# Changing a minibinder against PTS sugar transporter subunit IIA

The target was PTS sugar transporter subunit IIA from Mammaliicoccus.

Target sequence: MELKTKLNNKDDLLKFLNTQLKKRDLIHSGFIDSVEEREQHASTAYGNLVAIPHPVMPLAKQTFIYMITMEKPIAWDDKEVQIVFCLGLKKNTTINLEKMYQNLTDIINDYTKVLKLIEADTEEQFHKVFSP

Starting binder sequence: MLTENEEKLPMFKADLIAQQLSEEAIEESREAYKKYGGAEGVRRLLKILRKYEDRMSEQAARLLREIERIIEEAERR

Every structure and outcome here was computed rather than measured, with each effect derived by comparing predicted complexes.

## E4→M/L16→M/I26→L

In prediction, the E4→M/L16→M/I26→L mutant looked like a large step backward from the starting design, the initial reference. Binder E4 had formed a salt bridge with target K79, L16 had nestled against target L89, M100 and Y101, and I26 against target M57 and P58. The mutant could not be placed reliably, leaving no single change to blame.

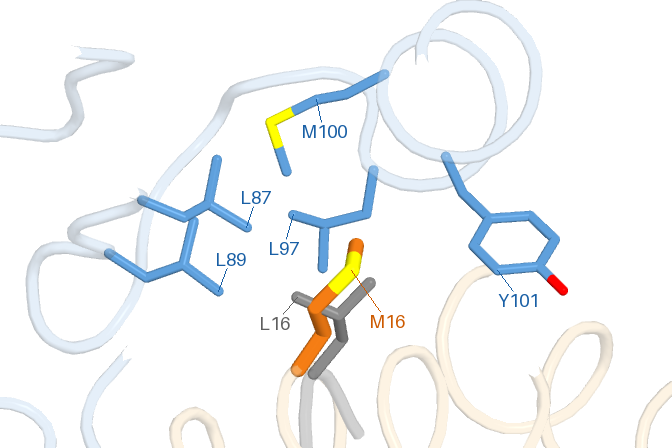
L16→M near target L89, M100 and Y101, with the old side chain gray, the new one orange and target residues blue. These views use one predicted model apiece and draw its polar contacts as dashes; the text goes by what most predictions agree on, which may be fewer bonds.

## Q59→S

Q59→S was predicted to bind more tightly than the reference. In binder helix 4, glutamine had hydrogen-bonded to the backbone of target I95, L97 and E98. Serine kept the L97 bond and met target N96, while binder Q20 gained backbone bonds to target T93 and I95. A smaller side chain may have let this loop settle closer. The mutant became the reference.

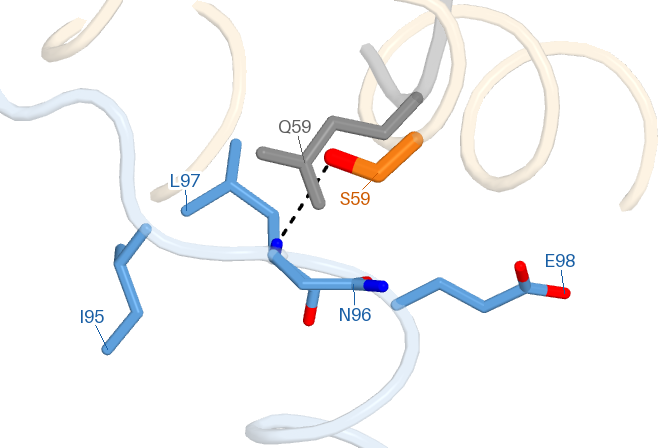
Q59→S beside target I95, N96, L97 and E98.

## E66→Q

The modelled interaction of the E66→Q mutant kept about the strength of the reference. Binder E66 had sat near the similarly charged target E98, and glutamine replaced that pairing with a hydrogen bond. Binder Q20 lost its bond to target I95, however, possibly offsetting the benefit. The change was not kept.

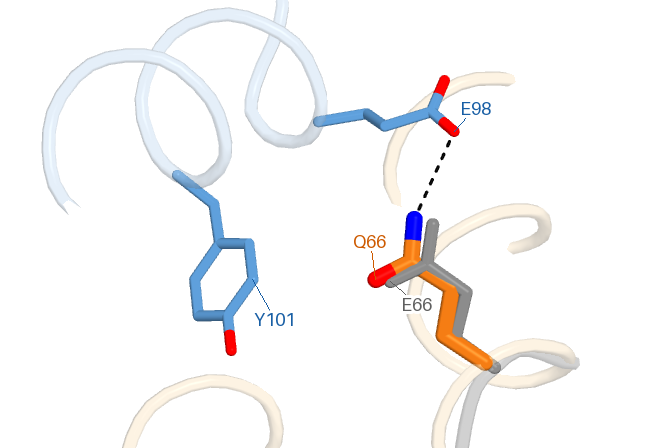
E66→Q near target E98 and Y101.

## F12→Y

Within the binder, F12→Y sharply decreased predicted affinity. From helix 1, F12 had pressed into a largely nonpolar patch formed by target I52, H54, L87 and Y101. Tyrosine's added hydroxyl may have lacked room or a hydrogen-bonding partner there, though no dependable structure emerged to show it.

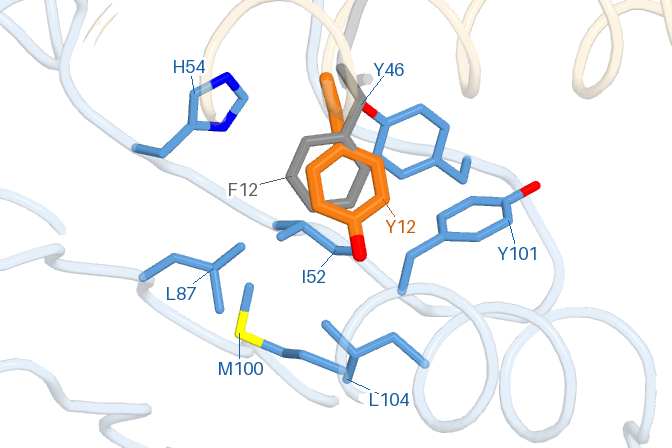
F12→Y among target I52, H54, L87 and Y101.

## L9→R/R62→Q/L63→E

Judged against the reference, the L9→R/R62→Q/L63→E mutant's predicted hold was far looser. Binder L9 had leaned on target Y46, L63 had covered target L97, E98 and Y101, and R62 had formed a salt bridge with E98. The new arrangement was uncertain, but putting charges at nonpolar contacts and removing a salt bridge could each have hurt.

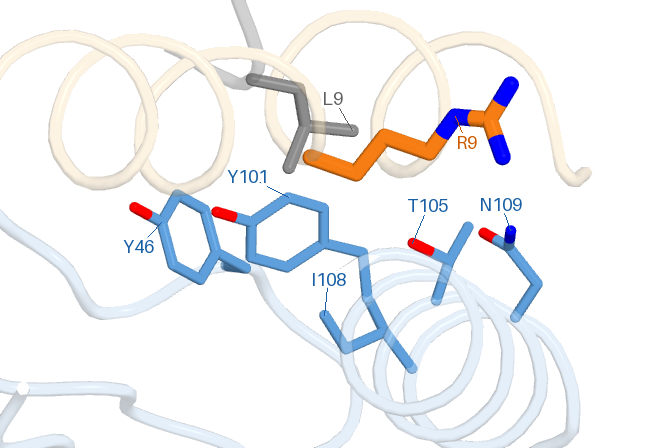
L9→R near target Y46, Y101 and T105.

## K13→Q/A60→E/E66→Q

With K13→Q/A60→E/E66→Q in place, the binder was predicted to outbind the reference by a wide margin. Binder Q13 lay against target Y101, as lysine had. E60 rested on target L97, which alanine had scarcely reached, and Q66 removed a negative charge near target E98. Binder L9 and L16 also gained contact with target T105 and L89, respectively. This comparison could not divide the credit, and all three changes entered the reference.

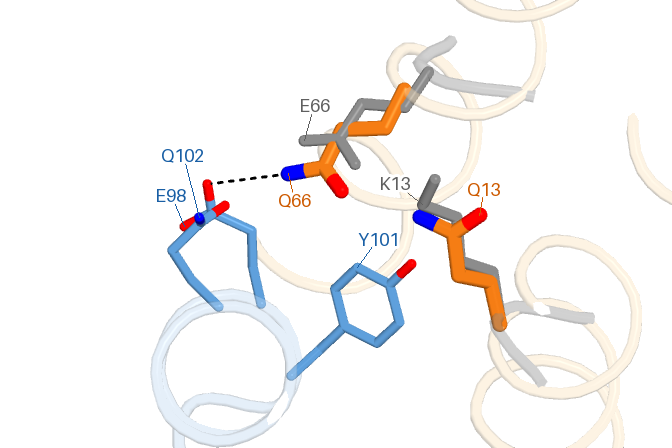
E66→Q and K13→Q near target E98, Y101 and Q102.

## M11→E/F12→V/Q20→E

The M11→E/F12→V/Q20→E mutant looked like a major setback in prediction. Binder M11 had only grazed the target, but F12 had filled the nonpolar patch and Q20 had bonded to the backbone of target K90, N92 and T93. No trustworthy complex resulted. Valine may have been too small, and glutamate cannot donate hydrogen bonds as glutamine does.

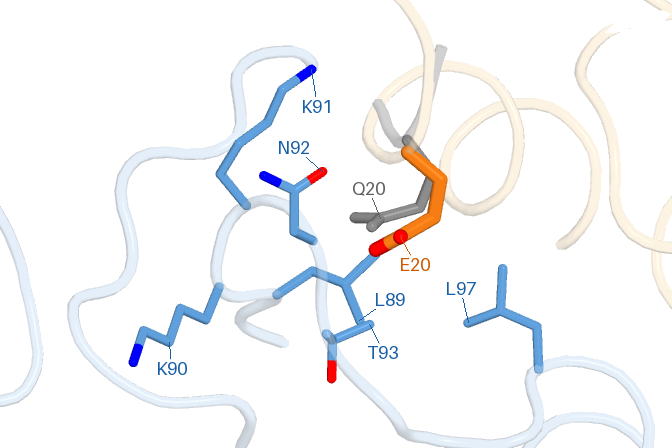
Q20→E beside target K90, N92 and T93.

## N5→Q/Q13→K/L16→I

N5→Q/Q13→K/L16→I was computed to bind much more loosely than the reference. Lengthening binder N5 cost its hydrogen bond to the backbone of target Y46. Binder K13 still met target Y101, and I16 kept leucine's partners while adding target L97. The lost bond was a plausible cause, but so were the restored charge and isoleucine's different branching.

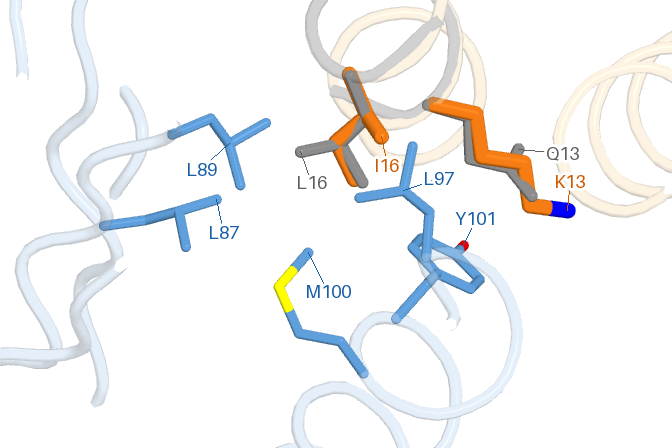
L16→I and Q13→K near target L89, L97, M100 and Y101.

## F12→Y on the updated reference

The modelled interaction of the F12→Y mutant again lost much of its strength. In this reference, binder F12 also reached target L104, and once more the tyrosine version found no convincing placement. The same result in two backgrounds suggested that the patch disfavored the hydroxyl itself.

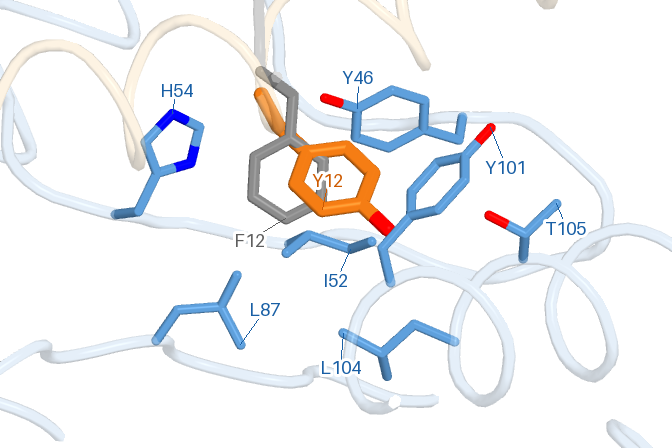
F12→Y among target I52, H54, L87, Y101 and L104.

## M11→Q

The binder's M11→Q change increased its predicted affinity. Glutamine, like methionine, only brushed target R38 and A42, so its own contacts did not explain the gain. The effect may have been indirect, since Y33 in binder helix 2 now lay against target R38 and hydrogen-bonded to it. The mutant became the reference.

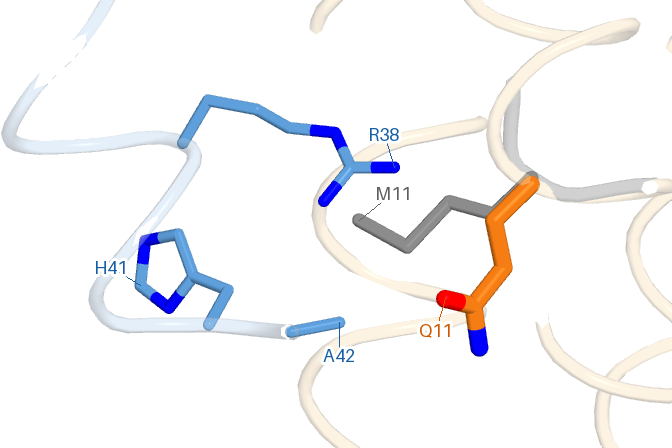
M11→Q near target R38, H41 and A42.

## F12→L/Q13→R/I17→V

Compared with the reference, the F12→L/Q13→R/I17→V mutant's computed grip was far weaker. Binder F12 and Q13 had both touched target Y101, whereas I17 had no consistent partner. Without a credible structure of the mutant, the three effects could not be separated here.

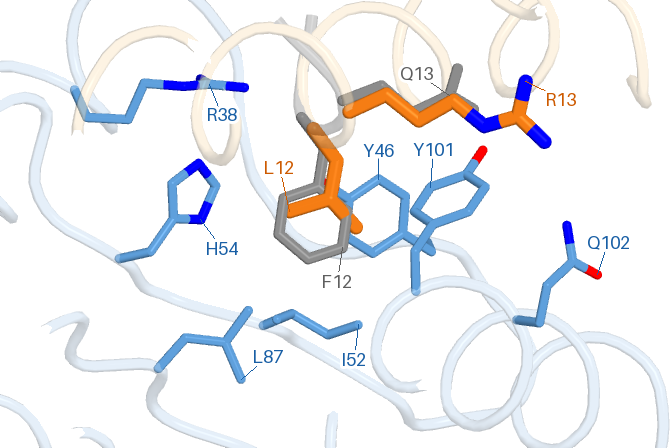
F12→L and Q13→R near target I52, H54 and Y101.

## Q13→R

With Q13→R alone, the binder was expected to fall far short of the reference. Arginine stayed against target Y101 and even added a hydrogen bond to it, so the contacts did not explain the loss. A long, positively charged side chain may have been unwelcome here, which would also fit both mutants that exchanged lysine and glutamine.

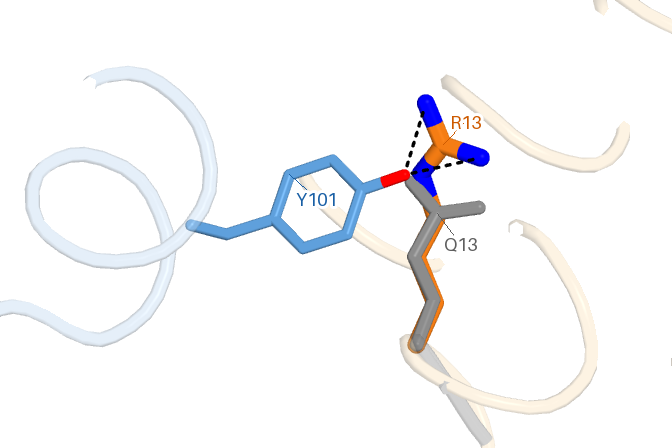
Q13→R beside target Y101.

## F12→L

On its own, F12→L looked like a wash in prediction. Leucine kept contact with target I52, H54 and Y101, trading L87 and L104 for Y46. A sizeable nonpolar side chain apparently sufficed, making Q13→R the likelier problem in the triple mutant that carried both. The reference retained F12.

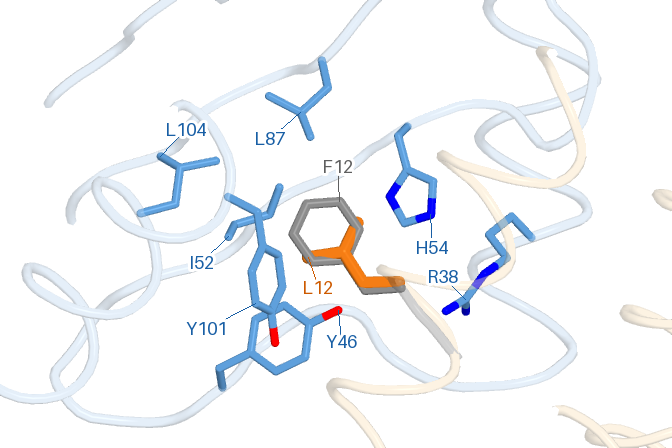
F12→L among target Y46, I52, H54 and Y101.

## L9→E

L9→E was predicted to bind far less tightly than the reference. Leucine had rested on target Y46 and T105, while glutamate merely skimmed target Y101 and N109. Binder N5 also lost its hold on target Y46, hydrogen bond included. This end of helix 1 probably needed a nonpolar anchor.

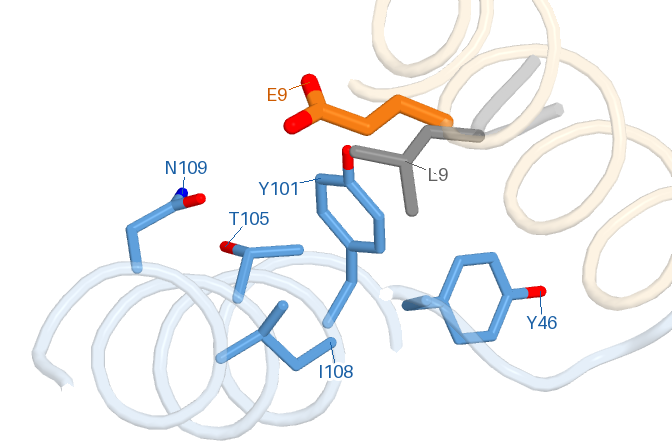
L9→E near target Y46, Y101, T105 and N109.

## E60→A

The computed interaction of the E60→A mutant lost strength against the reference. Alanine hardly reached target L97, and binder Y33 lost its bond to target R38. This reversal isolated one of the three changes adopted together and supported keeping E60, whose longer side chain probably helped by covering the target's leucine.

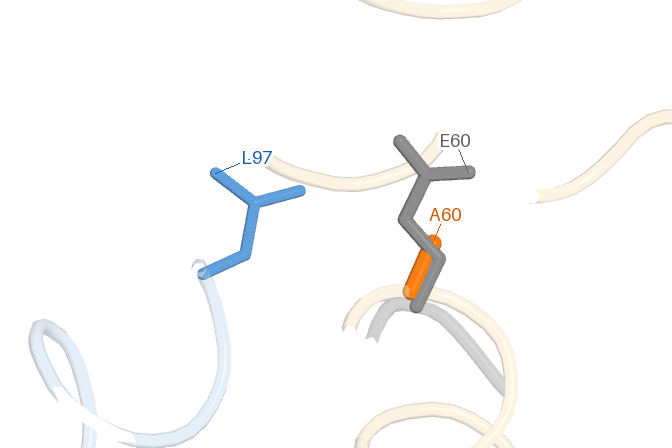
E60→A beside target L97.

## S59→Y

Within the binder, S59→Y greatly lowered predicted affinity. Tyrosine lay against target E98, giving up serine's contact with target N96 and its backbone bond to L97. Binder Q20 also packed less against target T93. As serine had beaten glutamine too, this site seemed to prefer a small side chain.

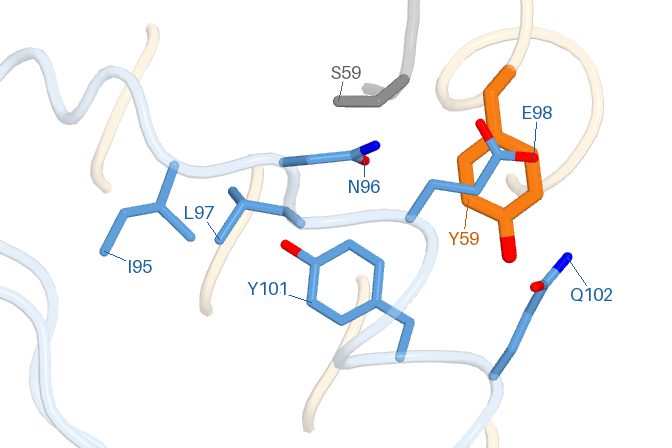
S59→Y near target N96, L97 and E98.

## E4→R/Q20→N/Y33→L

With E4→R/Q20→N/Y33→L in place, the binder was predicted to underperform the reference badly. Binder R4 paired with target D78 but sat near the positive K79, exchanging one repulsion for another. The shorter N20 kept a backbone bond to target T93 but lost those to K90 and N92. Binder L33 met target H41 and gave up the bond to R38. Any of these could have contributed.

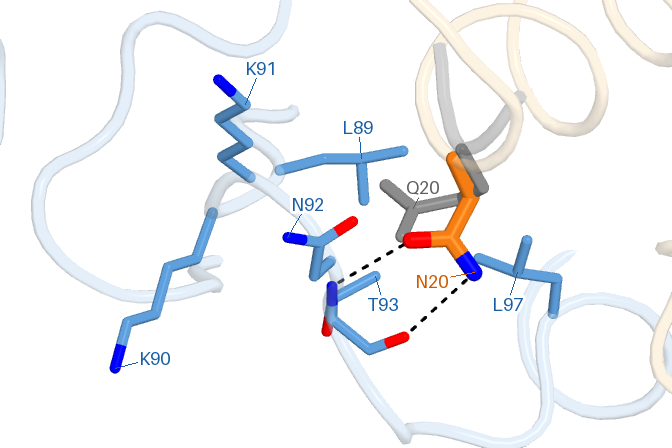
Q20→N beside target K90, N92 and T93.

## The final design and what the target wants

The best design carried M11→Q/K13→Q/Q59→S/A60→E/E66→Q and was predicted to bind far better than the start, with a confidently modelled interface.

Final sequence: MLTENEEKLPQFQADLIAQQLSEEAIEESREAYKKYGGAEGVRRLLKILRKYEDRMSESEARLLRQIERIIEEAERR

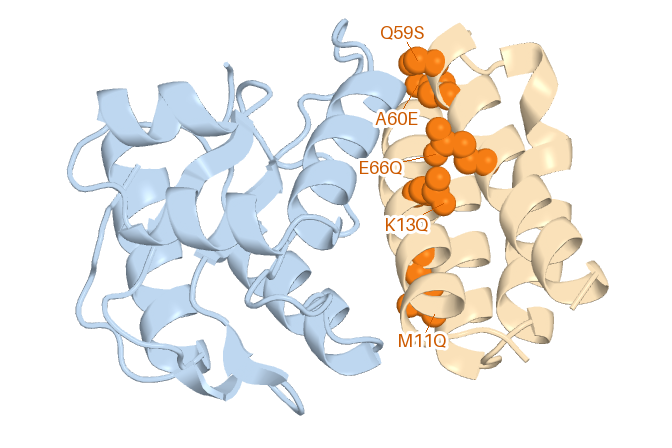
The final complex, with the target pale blue, the binder pale orange and side chains that differ from the start as orange spheres.

The predictions favored a nonpolar core on binder helix 1: L9 against target Y46 and T105, phenylalanine or leucine at 12 against target I52, H54 and Y101, and L16 against target L89, M100 and Y101. Around it, binder N5, K8, Q19 and Q20 bonded to the target's backbone, while binder D15, R30 and R62 formed salt bridges with target R38, E37 and E98, respectively. Neither these polar residues nor L16 was changed alone.

Neutral glutamine was favored at binder positions 11 and 13. On helix 4, the predictions preferred a small serine at 59 and glutamate over alanine at 60, both beside target L97, while removing the charge at 66 made little difference by itself. They argued against tyrosine at binder positions 12 and 59, a charge at 9, and arginine at 13, despite its extra hydrogen bond.